Interviewer: The target is an ester cyclase from Actinomycetes: MGASDLSDRYRTYISRCNARRFDELREFVAPDVVASETAEGIDNYIAGIEAVVTGFADYRWDLQHLLVDGTWIAARLLGSGTHTGPFRGIAATGRAVRVQELAMYRTEGGMITRCWGDLGATLRDELVSGDGSRGRSTLRG

The starting antibody Fv, numbered sequentially along each chain, is: VH: QVQLVQSGAEVKKPGASVKVSCKAFGYTFTGALLHWVRQAPGQGLEWVGWILDSEGKTNYAQKFQGRVTMTRDTSISTAYMELSRLRSDDTAVYYCARIRTGWSDEDIWGQGTMVTVSS VL: DIQMTQSPSSVSASVGDRVTIACRASESIDDFLNWYQQRPGKAPQLLIYAADNLQSGVPSRFSGSGSGTDFTLTINSLQPEDFATYYCQQDKMGFLTFGGGTKLEIK

Modelled complex:
Amino acid sequence: MGASDLSDRYRTYISRCNARRFDELREFVAPDVVASETAEGIDNYIAGIEAVVTGFADYRWDLQHLLVDGTWIAARLLGSGTHTGPFRGIAATGRAVRVQELAMYRTEGGMITRCWGDLGATLRDELVSGDGSRGRSTLRG
Amino acid sequence: QVQLVQSGAEVKKPGASVKVSCKAFGYTFTGALLHWVRQAPGQGLEWVGWILDSEGKTNYAQKFQGRVTMTRDTSISTAYMELSRLRSDDTAVYYCARIRTGWSDEDIWGQGTMVTVSS
Amino acid sequence: DIQMTQSPSSVSASVGDRVTIACRASESIDDFLNWYQQRPGKAPQLLIYAADNLQSGVPSRFSGSGSGTDFTLTINSLQPEDFATYYCQQDKMGFLTFGGGTKLEIK
């Protein structure tokens, strides 16, 4: 799989997340995917993404940088949303959040088999922070 | 391009209700907050509330609790704000708006709907 | 509730002047502050988001600064089209609060 083809596939993958077309993520993510924040398997991987939009119904992934090297993908995303639903034990607060996500992926045959990212932890930390300045400092490049 | 188009001007008597519509073009109701903001003649901007367009969850300013109802119809991408028990100080231009909350969002305002409450 | 206090309420200025408008929040809103311009008979238009980010299509003579409770909108080299009313607006806590507005008039 060429680098431009993997890049196009990843942009489509993000587009599906923003459109809430989660059943279509199976076209991009391997059935036995291993991710840092979810249990093994595509169903758990999708459930992790669904949990983000359950907590932040207006959540948007804004892809800023995308690097592809062989079978590796590295992405920098800016995320934003409103805490309108329950998330990781925190009842809705109405707070707006802006976070940076740095994610790394390993692919096989154009399918994501490994994902290193901690968006869930980042969002939870933002909600328990008193001022959110940590997220702003990280994103202010 | 995203656009919000509102219903036409209304003239109402005190005690009546008004229902203003806001139709979205260029996006679907998949998880955005749609705000309602009003402006009395010669006055500043006052937030009325928001509706989460995907789920219908609402949040109203305390001043309007019990008098405002926000709804939406996802099949026609249209949101509604109904204000009941109108009084003369409800005379205002009412805007629907999508407020920029992130780097990829757009800030979009409807053209406004004048609601005049007079006896 | 979060109160947004804008000053001055009005200002008279000439084309070419530098104008500064202040906005103070009653409690920290971090950088969750927008600045709007409103021309008579028109809906508000976003100038600055997240305290200091210029909205696409807005001239670079507009700038924003501040965080926490104290924020400033600056217009360098005022132009005829800048005579309008300006509002600050916070959205940190899931509700919007607008400042009282600043009317910028030609001298």

Designer: All structures and binding outcomes here are computed predictions, not measurements.

Interviewer: With VL G94P, is the binder predicted to become less sticky?

Designer: Yes, far less. In CDR-L3, VL Gly94 makes a backbone-to-backbone hydrogen bond with target Gly94, and the mutant has no reliable pose. Proline lacks an amide hydrogen and restricts the backbone, which probably spoils that pairing.

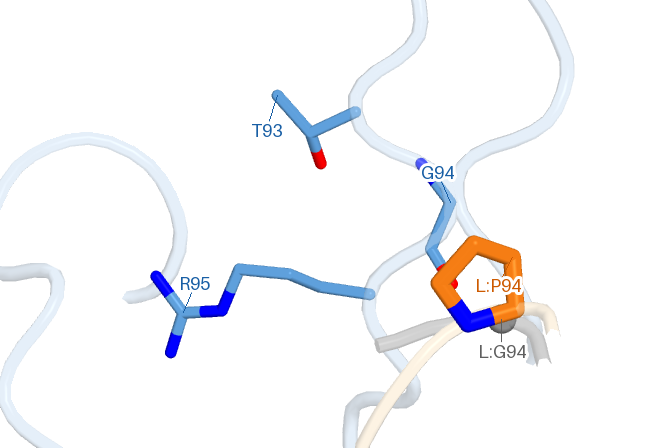
VL G94P near target Thr93, Gly94 and Arg95, with the old side chain gray, the new orange and the target blue. Only one of the repeated predictions is pictured each time, with dashes for its possible hydrogen bonds; a bond that most other predictions lack is treated as absent in the text.

Interviewer: Is VH S104K with VL D31E expected to bind worse?

Designer: Yes, far worse. In the incumbent, VH Ser104 of CDR-H3 rests against target Asp62, while VL Asp31 of CDR-L1 forms salt bridges with target Arg98 and Arg140. The mutant cannot be placed confidently, and this pair alone cannot assign blame.

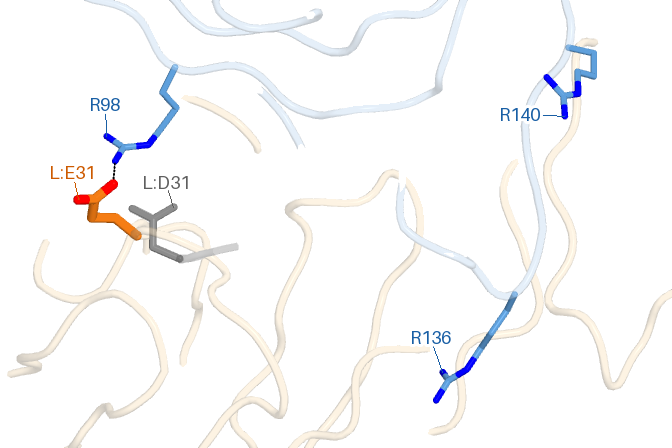
VL D31E near target Arg98, Arg136 and Arg140.

Interviewer: Is VH S104E with VL F32W and D91E a predicted improvement?

Designer: No, a large step backward. VL Phe32 lies against the target's Ala96–Arg98 strand, which VL Asp91 grazes. No dependable pose remains. Larger side chains may crowd that strand, or VH Glu104 may repel target Asp62.

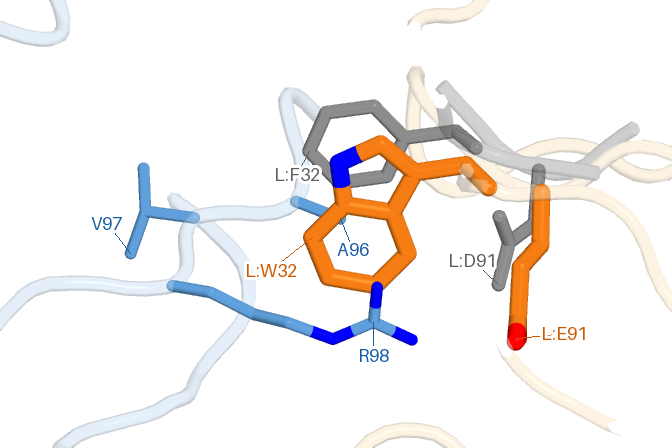
VL F32W and D91E beside target Ala96, Val97 and Arg98.

Interviewer: Do VH G31K and L33Y make the modelled binder less sticky?

Designer: Yes, much less. In CDR-H1, VH Gly31 hydrogen-bonds backbone to backbone with target Asp58, and VH Leu33 sits against target Thr82. Added bulk may not fit, but the mutant's placement is too uncertain to tell.

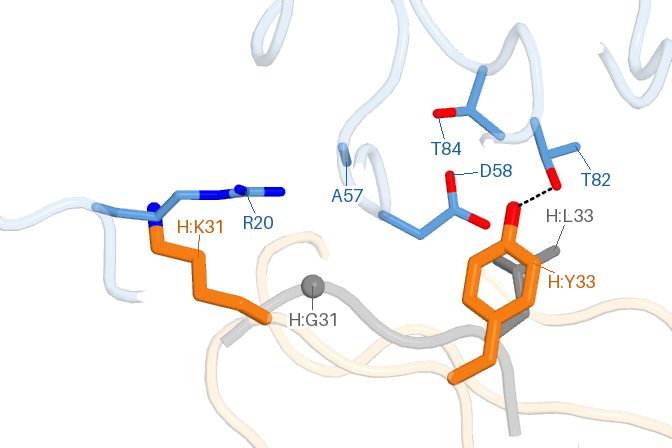
VH G31K and L33Y near target Arg20, Asp58 and Thr82.

Interviewer: Should we expect VH L33P with L52F to bind worse?

Designer: Yes, far worse. VH Leu33 meets target Thr82, and VH Leu52 in CDR-H2 meets target Ala57. No convincing complex emerges, perhaps because proline distorts its loop or phenylalanine needs too much room.

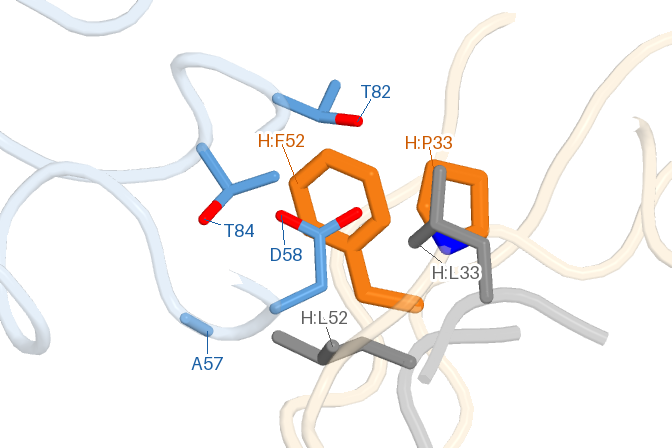
VH L33P and L52F near target Ala57, Thr82 and Thr84.

Interviewer: Is VL D31E alone predicted to improve on the incumbent?

Designer: No, it falls far behind, so it needs no help from VH S104K to do damage. Glutamate keeps the charge, yet yields no reliable pose. The salt bridges to target Arg98 and Arg140 may depend on aspartate's shorter reach.

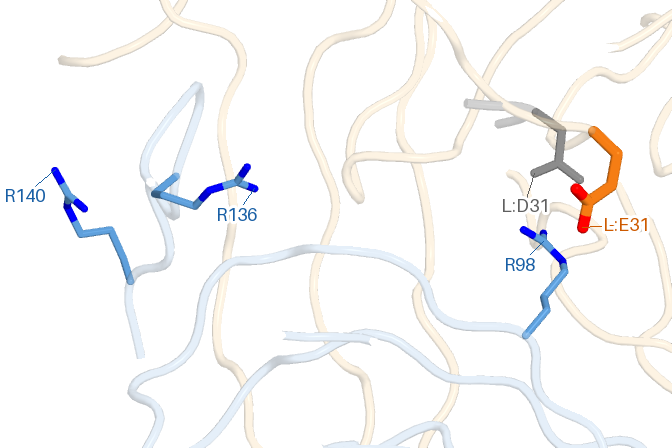
VL D31E beside target Arg98, Arg136 and Arg140.

Interviewer: Does VL F32L lower the predicted stickiness?

Designer: Yes, sharply. The phenylalanine covers target Ala96, Val97 and Arg98, while leucine leaves the binding arrangement uncertain. Hydrophobicity alone seems insufficient, and a flat ring of this size probably fits the strand better.

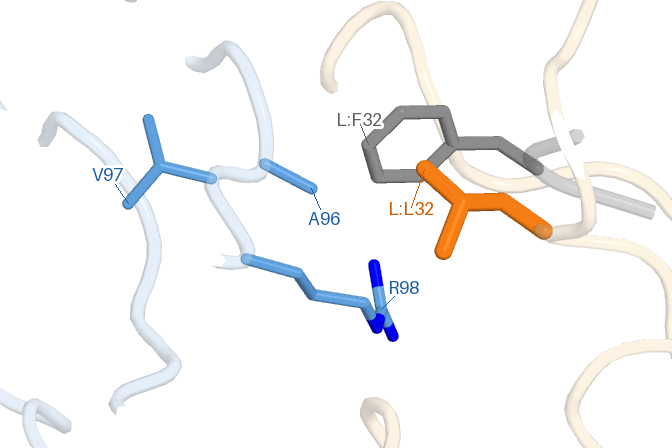
VL F32L beside target Ala96, Val97 and Arg98.

Interviewer: Is VH T101L expected to bind worse?

Designer: No, far better, and it becomes the incumbent. This CDR-H3 position keeps its backbone hydrogen bond to target Arg98 and now also nestles against target Ser80, Gly81 and Ala96. Leucine probably fills space above those small residues, outweighing the lost contact between VH Trp50 and target Thr84.

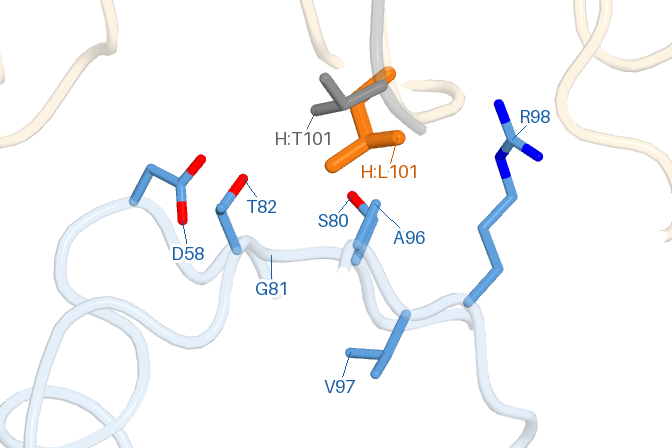
VH T101L among target Ser80, Gly81, Ala96 and Arg98.

Interviewer: Is VH W103M with VL G94Y a predicted improvement?

Designer: No, a step backward. VH Trp103 presses against target Leu78 and Arg98, whereas methionine only brushes target Asp62, Gln64 and Leu78. VL Tyr94 keeps the backbone bond to target Gly94 and adds packing there. Losing the tryptophan may be the cost, but neither mutation is isolated.

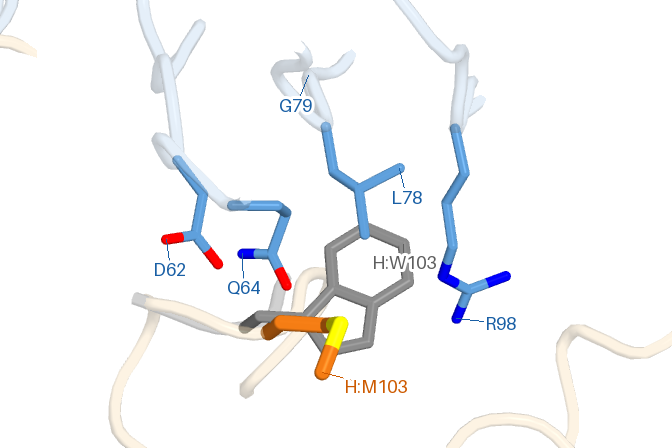
VH W103M near target Asp62, Gln64, Leu78 and Arg98.

Interviewer: With VH S104G, is the modelled binder less sticky?

Designer: Yes, less sticky. Serine only skims target Arg60 and Asp62, and glycine makes no steady contact. The pose shifts, however. Despite some new contacts, VH Leu101 loses its packing against target Ser80 and Gly81, VH Gly31 loses its backbone bond, and VH Arg100 approaches the like-charged target Arg60. Glycine may loosen CDR-H3.

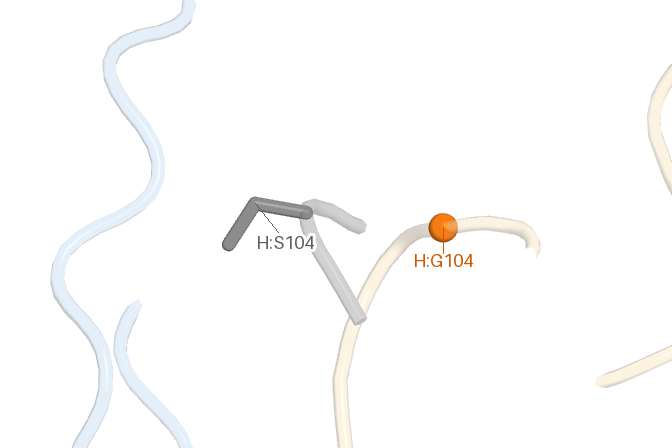
VH S104G, with the old binder laid onto the new pose.

Interviewer: Is VH G31K with VL M93W expected to bind worse?

Designer: No, better, and both carry forward. VH Lys31 trades the backbone bond with target Asp58 for packing against target Arg20. VL Trp93 settles against target Arg95, which methionine hardly reaches in the outgoing incumbent. VL Lys92 also meets that arginine, VH Asp105 forms a salt bridge with target Arg60, and VH Trp50 regains target Thr84. Aromatic rings suit arginine, but neither mutation earns sole credit.

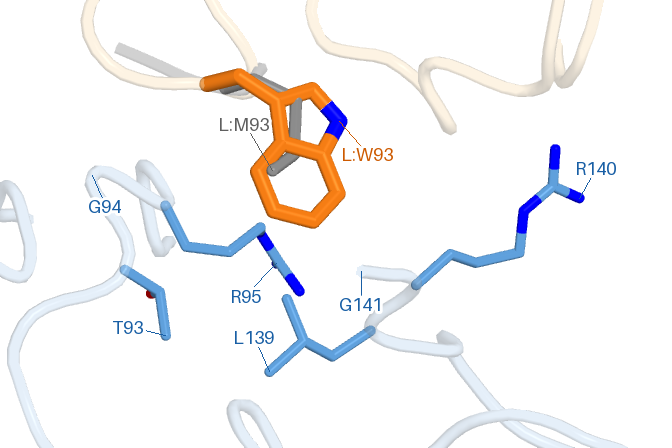
VL M93W near target Thr93, Arg95 and Arg140.

Interviewer: Are VH K31G, A32V and L52I together predicted to beat the incumbent?

Designer: Yes, an improvement, and this mutant takes over. VH Ile52 keeps target Ala57 and also reaches target Thr84, while the restored VH Gly31 and new Val32 make only glancing contact. Elsewhere, VH Leu33 gains target Asp58, VH Trp47 meets target Gly141, and VH Asn59 hydrogen-bonds to the backbone of target Arg140, although VH Trp103 leaves target Arg98. Isoleucine's branching may fit better, but the gain belongs to the combination.

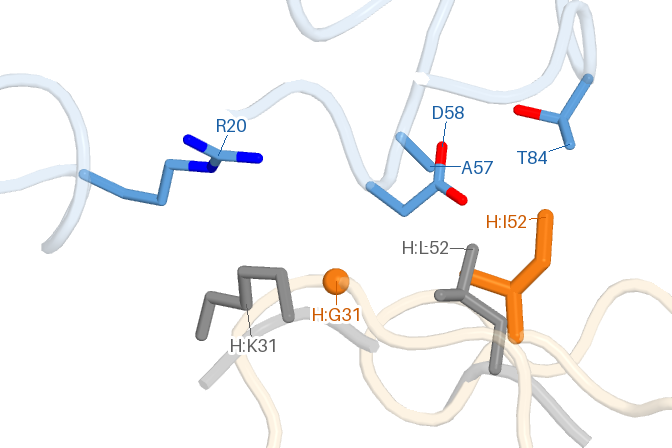
VH L52I and K31G near target Arg20, Ala57, Asp58 and Thr84.

Interviewer: Does VL W93D reduce the predicted stickiness?

Designer: Yes, it does. The incumbent's tryptophan spans target Thr93, Arg95, Asp131 and Arg140, while aspartate merely grazes target Thr93 through Arg95. VL Glu27 loses its salt bridge to target Arg140, and packing by VL Lys92 and VH Trp47 disappears. A negative charge near arginine apparently cannot replace the broad ring.

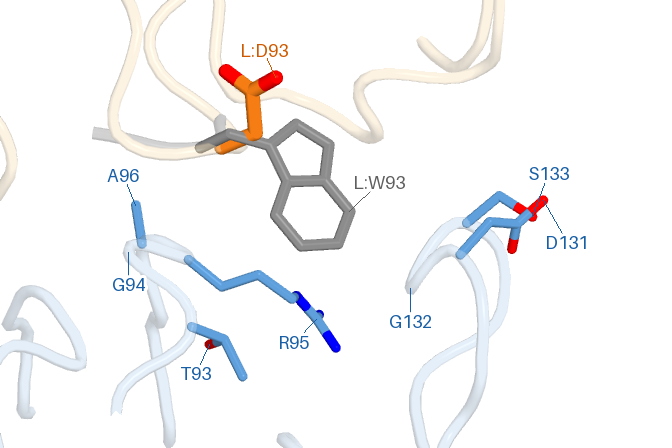
VL W93D near target Thr93, Arg95 and Asp131.

Interviewer: Should we expect VH I52Y with VL G94Q to bind worse?

Designer: Yes, far worse. VH Tyr52 gives up target Thr84 but hydrogen-bonds to the backbone of target Ala57. VL Gln94 keeps its backbone pairing and reaches target Leu139 and Arg140. Meanwhile VH Leu33, Trp47 and Trp50 lose target Thr82, Gly141 and Leu139, respectively. These mixed changes do not readily explain so large a drop.

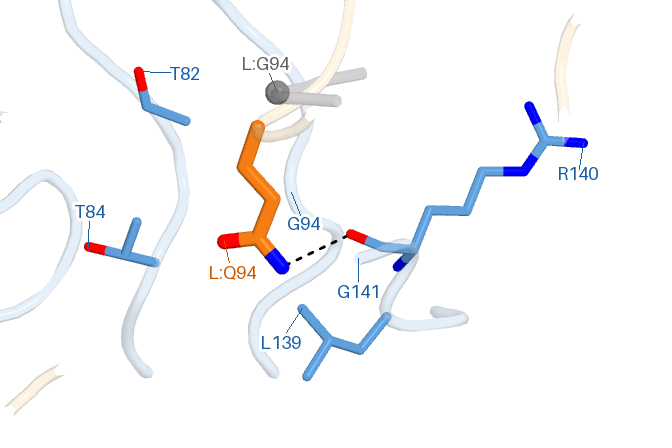
VL G94Q near target Gly94, Leu139 and Arg140.

Interviewer: Is VH L33Y with W103Y a predicted improvement?

Designer: No, a large step backward. VH Leu33 rests against target Asp58 and Thr82, whereas VH Trp103 now only brushes target Asp62 and Gln64. As with the earlier pair containing VH L33Y, no trustworthy pose appears, which casts suspicion on that mutation without isolating it.

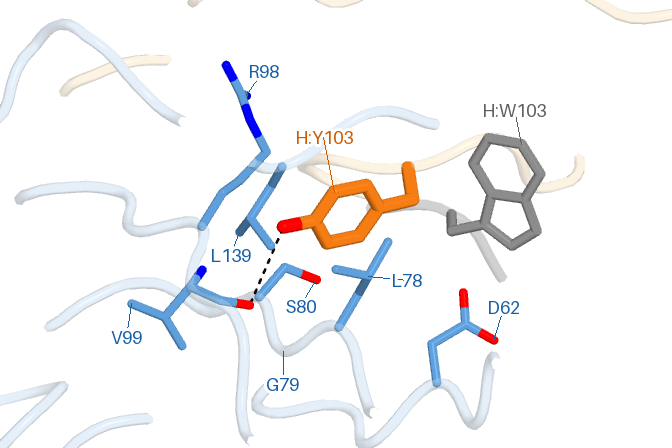
VH W103Y near target Asp62, Leu78 and Arg98.

Interviewer: With VL W93I, is the binder predicted to be less sticky?

Designer: Yes, less sticky. Isoleucine touches target Thr138 instead of the tryptophan's broad patch. As with aspartate, VH Trp103 regains target Arg98, but the supporting contacts from VL Glu27, VL Lys92 and VH Trp47 go. The ring's size and shape seem to matter beyond hydrophobicity.

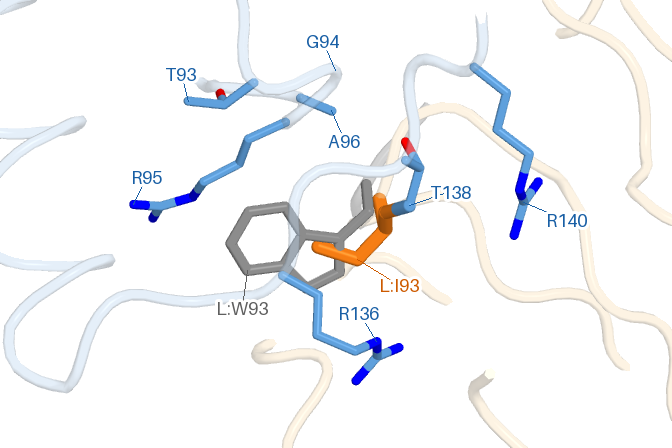
VL W93I near target Thr93, Arg95, Thr138 and Arg140.

Interviewer: Which design ranks best overall?

Designer: The one carrying VH A32V, L52I and T101L with VL M93W, predicted to bind far better than the start, with a confidently modelled interface: VH: QVQLVQSGAEVKKPGASVKVSCKAFGYTFTGVLLHWVRQAPGQGLEWVGWIIDSEGKTNYAQKFQGRVTMTRDTSISTAYMELSRLRSDDTAVYYCARIRLGWSDEDIWGQGTMVTVSS VL: DIQMTQSPSSVSASVGDRVTIACRASESIDDFLNWYQQRPGKAPQLLIYAADNLQSGVPSRFSGSGSGTDFTLTINSLQPEDFATYYCQQDKWGFLTFGGGTKLEIK

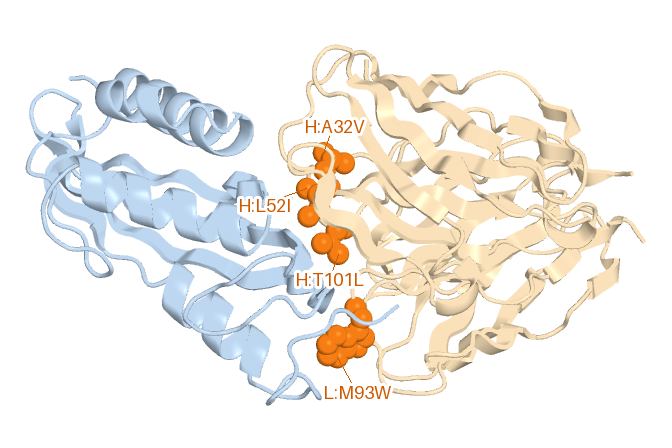
The final complex, with the target pale blue, the binder pale orange and side chains differing from the start as orange spheres.

Interviewer: What does this target want from a binder?

Designer: The predictions most clearly favor leucine at VH 101, over target Ser80, Gly81 and Ala96. Along the target's Arg95–Arg98 strand, they favor phenylalanine at VL 32, tryptophan at VL 93 and the short acid aspartate at VL 31, with backbone pairing from VL Lys92 and Gly94. Other acidic side chains meet target Arg60 and Arg140. VH Leu33 and Ile52 appear to suit the patch around target Ala57, Thr82 and Thr84, though that evidence comes from combined mutations.

The predictions disfavor proline at VL 94, glycine at VH 104, glutamate at VL 31, and smaller nonaromatic residues at VL 32 or 93. More tentatively, they argue against aromatic bulk at VH 33 and 52 and large side chains at VL 94.